Researcher: The target is the DinB-like domain-containing protein from Ferroacidibacillus organovorans.

Target sequence: MFVTDKTMNLFLRISEYRVVGNYLPKVRRCLDSLNTQQLWEHETHEANSVGGILLHICEQFDRHTARYNQVGTVTAAGIEDYFPDMGLSPEELVAKIEETFTAWQRAIHELLSDESRVVDLFSIYHLIEHTSYHLGQIVDRVQRKTGESFQFVQKDLNERSLRAIVEDETVE

Starting antibody Fv: VH: EVQLVESGGGLIQPGGSLRLSCAASGLTLGLYRVSWVRQAPGKGLEWVSVIRKSGETDYADSVKGRFTISRDNSKNTLYLQMNSLRAEDTAVYYCARTKNFKYSWGQGTLVTVSS VL: DIQMTQSPSSLSASVGDRVTITCQASQDIVFLLNWYQQKPGKAPKLLIYDAVILDTGVPSRFSGSGSGTDFTFTISSLQPEDIATYYCQQLVSIPRTFGQGTRLEIK

Folding the sequences together gives this model.
Amino acid sequence: MFVTDKTMNLFLRISEYRVVGNYLPKVRRCLDSLNTQQLWEHETHEANSVGGILLHICEQFDRHTARYNQVGTVTAAGIEDYFPDMGLSPEELVAKIEETFTAWQRAIHELLSDESRVVDLFSIYHLIEHTSYHLGQIVDRVQRKTGESFQFVQKDLNERSLRAIVEDETVE
Amino acid sequence: EVQLVESGGGLIQPGGSLRLSCAASGLTLGLYRVSWVRQAPGKGLEWVSVIRKSGETDYADSVKGRFTISRDNSKNTLYLQMNSLRAEDTAVYYCARTKNFKYSWGQGTLVTVSS
Amino acid sequence: DIQMTQSPSSLSASVGDRVTITCQASQDIVFLLNWYQQKPGKAPKLLIYDAVILDTGVPSRFSGSGSGTDFTFTISSLQPEDIATYYCQQLVSIPRTFGQGTRLEIK
Repeated sequence: MFVTDKTMNLFLRISEYRVVGNYLPKVRRCLDSLNTQQLWEHETHEANSVGGILLHICEQFDRHTARYNQVGTVTAAGIEDYFPDMGLSPEELVAKIEETFTAWQRAIHELLSDESRVVDLFSIYHLIEHTSYHLGQIVDRVQRKTGESFQFVQKDLNERSLRAIVEDETVE
Repeated sequence: EVQLVESGGGLIQPGGSLRLSCAASGLTLGLYRVSWVRQAPGKGLEWVSVIRKSGETDYADSVKGRFTISRDNSKNTLYLQMNSLRAEDTAVYYCARTKNFKYSWGQGTLVTVSS
Repeated sequence: DIQMTQSPSSLSASVGDRVTITCQASQDIVFLLNWYQQKPGKAPKLLIYDAVILDTGVPSRFSGSGSGTDFTFTISSLQPEDIATYYCQQLVSIPRTFGQGTRLEIK
């Protein structure tokens, strides 16, 4: 009994921490280092811009949020090629990403509160994996563009926060 | 319905001792992290102490060595033993249970430390 | 200890106004932040947990946002019953510190 329900809730809470506690701060830091031109430039004709990759991530999160809200959604065909070009400033894009991730966070809590729902673990796991992959692309690209070396090496506070979540949700 | 009811407050002289109780109904205290939080008259909230499910305790520096939090699972009751009371300990004392980072609060009991 | 700094310390607004209160943590608390409402002579009441999630039965005019160190609490359209003092609290580390409070009055 506890293994299925507790494991599901733990998975959802860890996923929430990864997005809001781990990915979002890294995105903020990357965008703080870029000007608008660097955000939208294409290194080659066929390469996606940093901004395009970030909006691709936002679209994926928006589709997940809509699905969790029981919006009778149909297939999300075309997402793999959706890397739009926009003229947003880094600050405007951060605000959009924060709004997107917060809406997704709220949807995760709807899933946590409804014991009758079916949670698509494969879909959520893929979302986390896909976001991490693209974040790796963005971090490497931004460091090369700016010459900065981000020190995202683990901080005690981030691991402490994850442990606090786990201790309150699953221990004892 | 979850209820937390504090009692044992009153008027005491500096240097005195007092024991507060928090009786719980609608939940089993031993399954949760349970805390004391206080509020001096006209002031903000101050975290005081916690007892975890394991029985492990922690205290704010302002009360460490003078206050002892404890729990009696058979009576479903939380306690705060307050020794060497000072005027700055005057406050309404609330007990609070934490579940999923949400605090559920009692109504509070007033402790007045005055000559 | 993680210090929680609220702004403003007090404010007055009219019924129907949008009210915004901020809370800043001295260290990264991710999203582990609660907002409370306290009316005179009453215990604090939880409104928002995990920075953005409304507790059951809390009116939708209340909302929270933010993560990391900077958090915002908003009342979209102030009502007469919203007269209270509002507190934030971090839940990452011991002691579970509170902001100093924001007293809200209606003009």

Modeller: All structures and binding changes here are computed predictions, and none has been confirmed by measurement.

Researcher: Numbering sequentially along the heavy chain (HC) and light chain (LC), step 1 combines LC F31Y and LC V92F. What happens?

Modeller: The pair is expected to reduce affinity, so the starting design remains the current lead. F31Y adds a hydroxyl to a ring in CDR-L1, and V92F puts a bulky aromatic in CDR-L3. Neither design has a reliably placed interface, so contacts cannot explain the result.

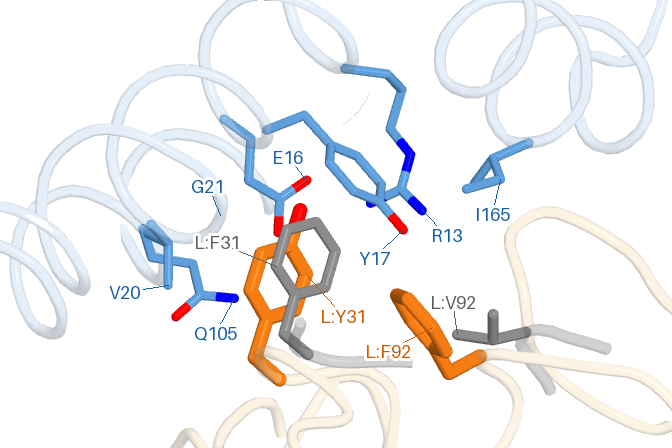
LC F31Y and V92F with target R13, E16, Y17 and V20, showing old side chains in gray, new ones in orange and target residues in blue. Here and below, any dashes link polar atoms that lie close in one sampled model; the text follows the consensus of the predictions, so the two can differ.

Researcher: Step 2 pairs HC T98A with LC F31R.

Modeller: This is predicted to destabilize the complex, and both are dropped. CDR-H3 loses a small polar branch, while CDR-L1 trades a hydrophobic ring for a flexible positive charge. The binding mode stays uncertain, and either mutation could be responsible.

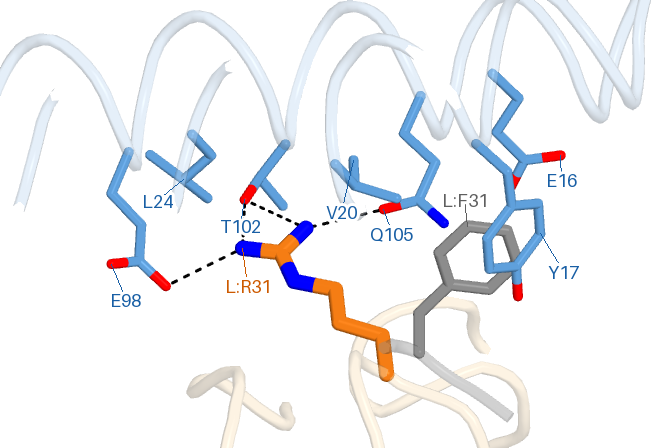
LC F31R with target E16, Y17, V20 and L24.

Researcher: What about HC F101L with LC F31W in step 3?

Modeller: Together they are expected to reduce affinity. Both positions stay hydrophobic, but CDR-H3 loses a ring and CDR-L1 gains a larger one. With no dependable structure of the complex, I cannot say which change of shape matters. The current lead stands.

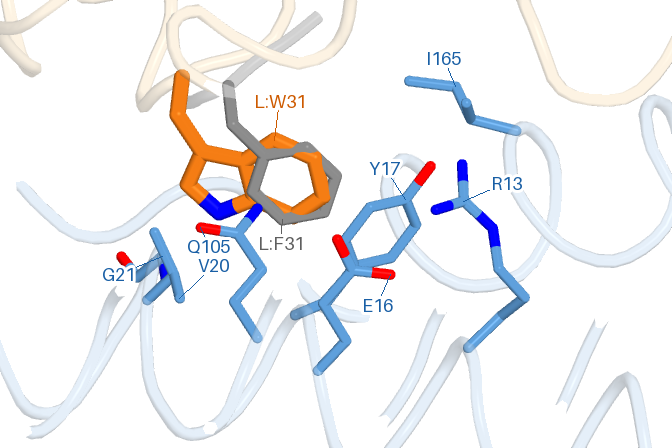
LC F31W with target R13, E16, Y17 and V20.

Researcher: Step 4 is HC V34M alone.

Modeller: Predicted affinity is essentially unchanged, and valine stays. This CDR-H1 position usually points into the antibody's own core, which might explain why a longer hydrophobic side chain makes little difference. The placement on the target remains unresolved.

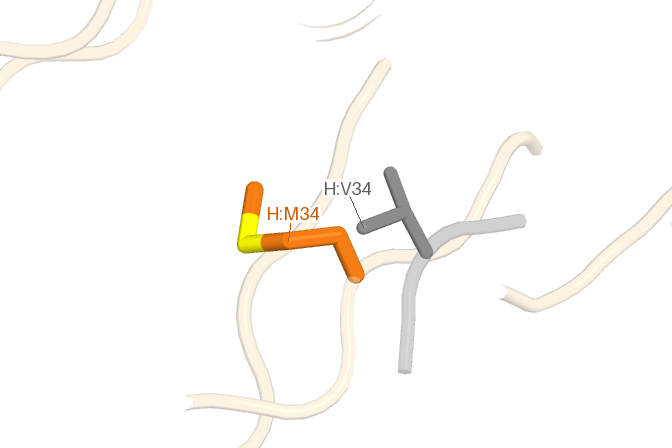
HC V34M, with no target residue close enough to be drawn.

Researcher: And LC F31T in step 5?

Modeller: Threonine is predicted to destabilize the complex and is not kept. It is much smaller and more polar than phenylalanine. There are no trustworthy contacts to compare, but this single mutation suggests that the ring's size or hydrophobicity is useful.

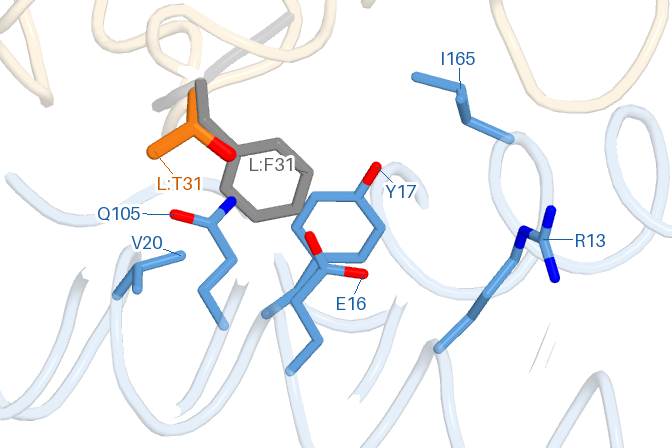
LC F31T with target R13, E16, Y17 and V20.

Researcher: Step 6 brings LC D28L and LC I53Q.

Modeller: The combination is expected to reduce affinity, so neither goes forward. CDR-L1 exchanges a negative charge for a hydrophobic group, and CDR-L2 exchanges a hydrophobic group for an amide. The docking is too uncertain to separate their effects.

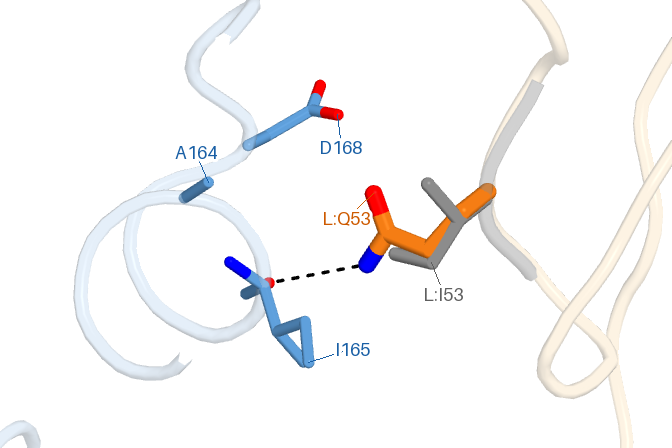
LC I53Q with target A164, I165 and D168, the old binder laid onto the new pose.

Researcher: How does LC D50K fare in step 7?

Modeller: It is predicted to destabilize the complex, and aspartate stays. The mutation reverses a charge in CDR-L2 and lengthens the side chain. A short acidic residue may suit this spot, though neither model reliably identifies a partner for it.

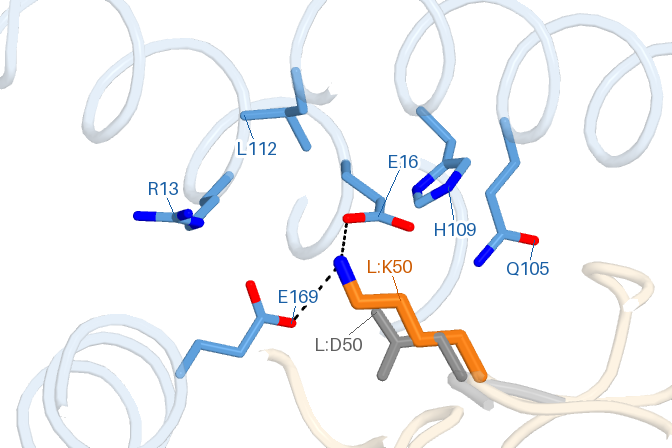
LC D50K with target R13, E16, Q105 and H109.

Researcher: Step 8 is LC F31L.

Modeller: Leucine is expected to reduce affinity, leaving the current lead in place. It keeps the hydrophobic character but lacks the flat aromatic face. The interface is still undefined, so I can only infer that hydrophobicity alone is not enough here.

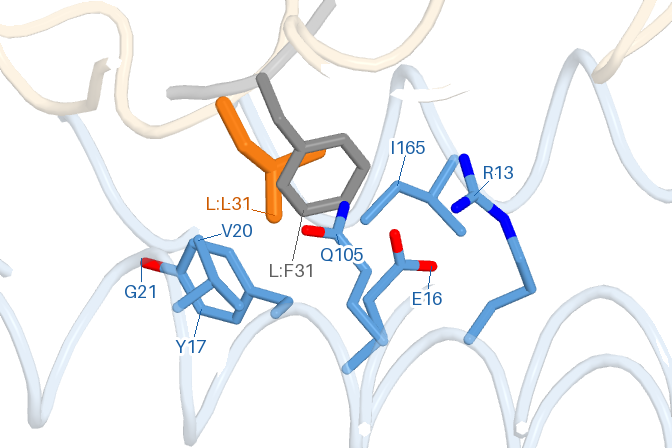
LC F31L with target E16, Y17, V20 and G21.

Researcher: Step 9 combines LC F31L with LC I53T.

Modeller: This pair is also predicted to destabilize the complex and is set aside. Threonine makes the CDR-L2 position smaller and more polar. Since F31L is unfavorable alone and the contacts remain uncertain, this says little about I53T itself.

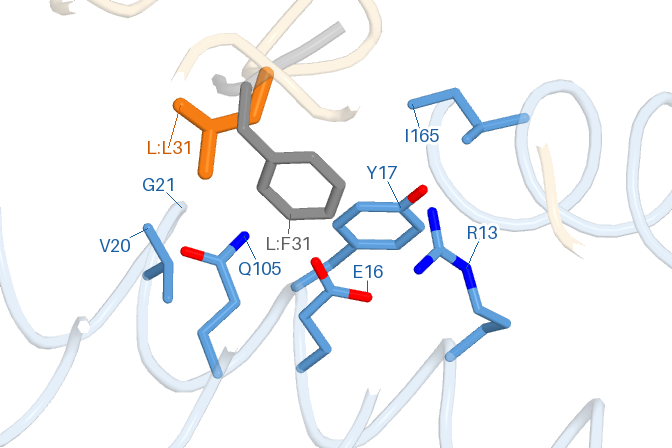
LC F31L, from the paired mutation, with target R13, E16, Y17 and V20.

Researcher: What does LC I29M do in step 10?

Modeller: It is expected to reduce affinity, so isoleucine is retained. This residue typically anchors CDR-L1 in the antibody's core, and a flexible methionine might support the loop less well. That is a general inference, without a reliable interface behind it.

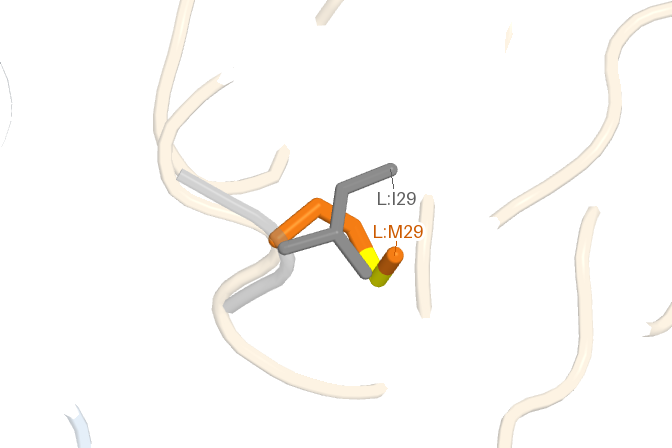
LC I29M, with no target residue near enough to be drawn.

Researcher: Step 11 is HC S54F with LC V52A.

Modeller: The two are predicted to destabilize the complex, and both are discarded. CDR-H2 gains a large ring in place of a small polar group, while CDR-L2 loses hydrophobic surface. The models are too uncertain to assign the loss to either.

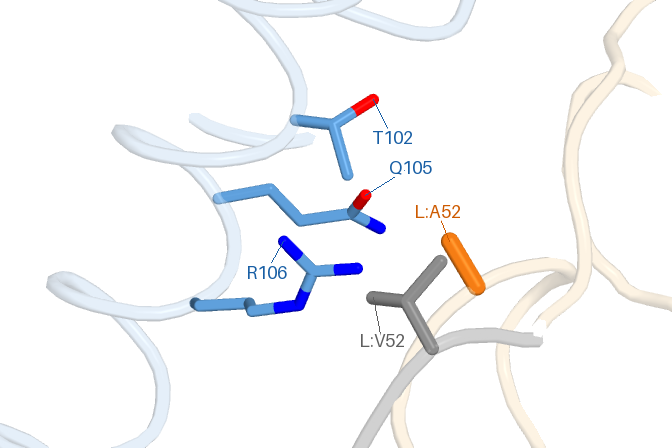
LC V52A with target T102, Q105 and R106.

Researcher: And HC N100D with LC V52N in step 12?

Modeller: These are expected to reduce affinity, so the starting design is still the current lead. CDR-H3 gains a negative charge, and LC position 52 turns polar. Both pairs that replace this valine fare worse, but neither isolates it or gives interpretable contacts.

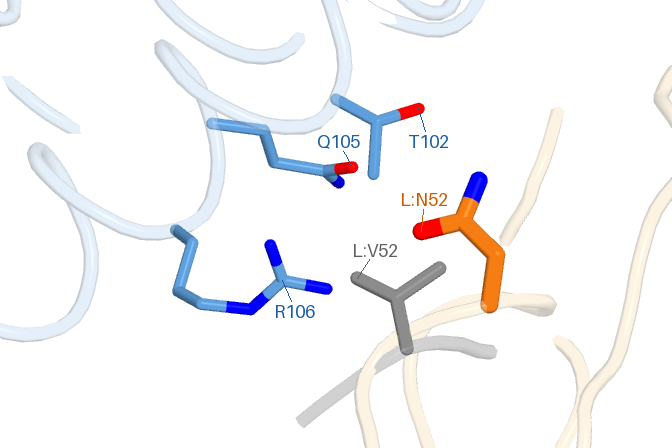
LC V52N with target T102, Q105 and R106.

Researcher: Step 13 is LC V30I.

Modeller: It is expected to enhance affinity greatly and becomes the current lead. With valine, the antibody has no well-defined position on the target. With isoleucine it does, and LC I30 rests against target Y17, in a helix, and L157, in a loop. One extra carbon plausibly lets this CDR-L1 side chain fit more snugly against those two hydrophobic residues.

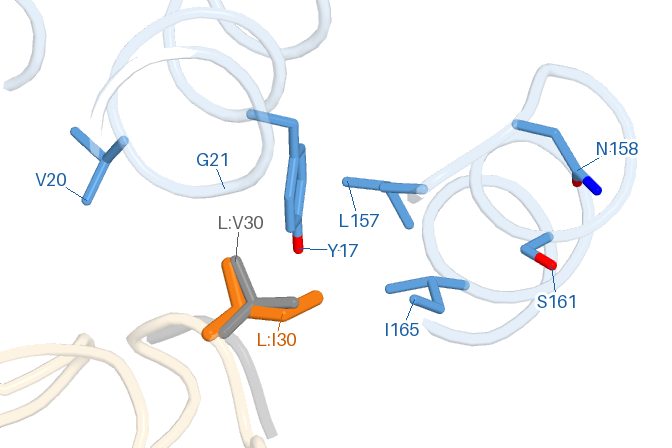
LC V30I with target Y17, V20, G21 and L157.

Researcher: What follows from LC F31I in step 14?

Modeller: It is predicted to destabilize the complex severely, so phenylalanine stays. In the current lead, LC F31 lies against target E16, Y17 and V20. With isoleucine, the antibody can no longer be placed reliably. A broad, flat ring probably covers this helical surface in a way that isoleucine, leucine and threonine cannot. Tyrosine and tryptophan offer no gain in their pairs either, although their partner mutations cloud that comparison.

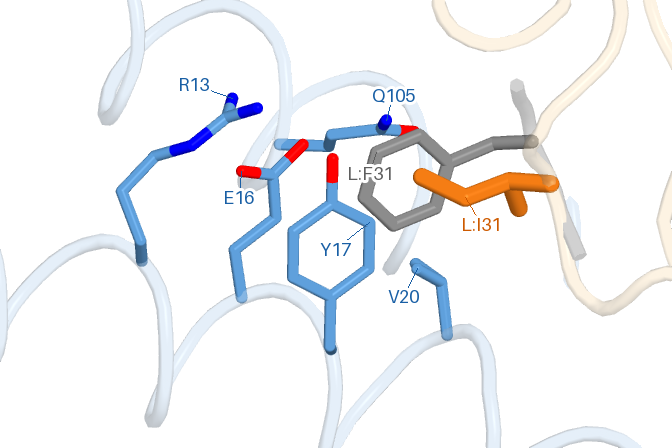
LC F31I with target R13, E16, Y17 and V20.

Researcher: Step 15 is HC R33N.

Modeller: Asparagine is expected to enhance affinity, and it joins LC V30I in the current lead. In CDR-H1, the arginine forms salt bridges with target D168 and E169. Asparagine gives those up and hydrogen bonds to both the side chain and the backbone of D168. HC F101 also gains contact with target I165 and D168.

Exposed salt bridges can contribute little, because charged groups must shed water and long side chains lose freedom. The short amide may fit more precisely and let the neighboring CDR-H3 approach the target.

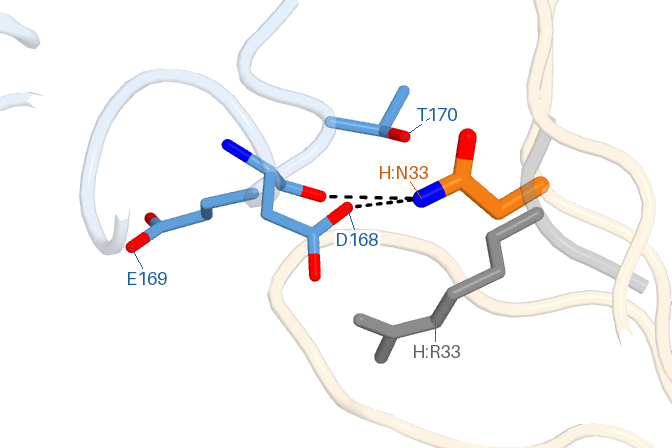
HC R33N with target D168, E169 and T170.

Researcher: Step 16 combines LC I53S and LC R96Y.

Modeller: The pair is predicted to stabilize the complex substantially, and both are carried forward. In CDR-L2, LC I53 touches target R106 and H109. Serine loses the R106 contact but stays against H109 and adds a hydrogen bond to it, which suits that polar ring. In CDR-L3, the salt bridge from LC R96 to target D168 becomes a hydrogen bond from tyrosine.

Elsewhere, HC Y32 gains a hydrogen bond and HC K99 a salt bridge, both to target E172, and LC F31 now reaches target R13. HC F101 loses its contacts with I165 and D168. The interface appears to resettle, and neither mutation can take the credit alone.

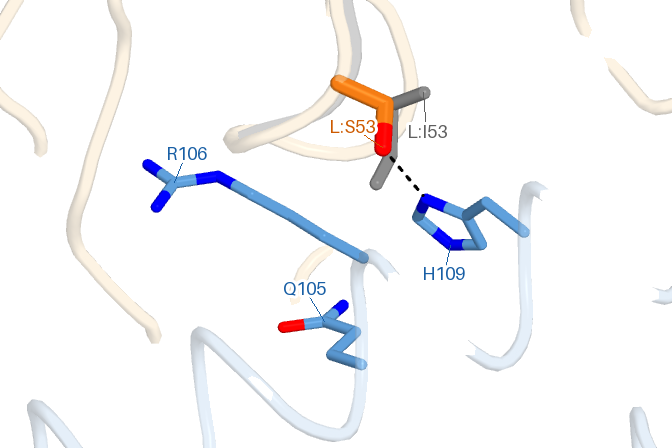
LC I53S with target Q105, R106 and H109.

Researcher: Which design comes out best overall?

Modeller: The one carrying HC R33N and LC V30I, I53S and R96Y. It is expected to enhance affinity greatly over the start, and its interface is modelled with confidence.

Final sequence: VH: EVQLVESGGGLIQPGGSLRLSCAASGLTLGLYNVSWVRQAPGKGLEWVSVIRKSGETDYADSVKGRFTISRDNSKNTLYLQMNSLRAEDTAVYYCARTKNFKYSWGQGTLVTVSS VL: DIQMTQSPSSLSASVGDRVTITCQASQDIIFLLNWYQQKPGKAPKLLIYDAVSLDTGVPSRFSGSGSGTDFTFTISSLQPEDIATYYCQQLVSIPYTFGQGTRLEIK

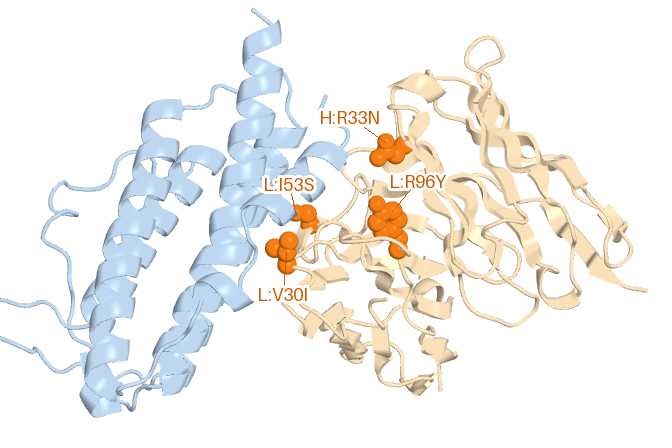
The whole final complex, with the target in pale blue, the binder in pale orange and side chains that differ from the start as orange spheres.

Researcher: So what does this target want from a binder?

Modeller: The predictions favor matching three patches. Around target Y17, V20 and L157, they favor hydrophobic packing from CDR-L1: isoleucine at LC 30 and phenylalanine at LC 31, with LC L32 also against Y17.

Along target T102 to H109, they favor compact CDR-L2 side chains. LC V52 meets T102, Q105 and R106, while LC S53 and D50 hydrogen bond to H109. LC D50 also forms a salt bridge with target R13, which may explain why lysine fares worse despite the nearby target E16.

At the acidic end, target D168 takes neutral hydrogen bond donors, HC N33 and LC Y96, alongside a salt bridge from HC R52. HC Y32 and K99 hold target E172, and HC F101 rests on E169.

The predictions argue against replacing LC F31, reversing the charge at LC 50, putting methionine at LC 29, or assuming that an acidic patch needs arginine at every position facing it.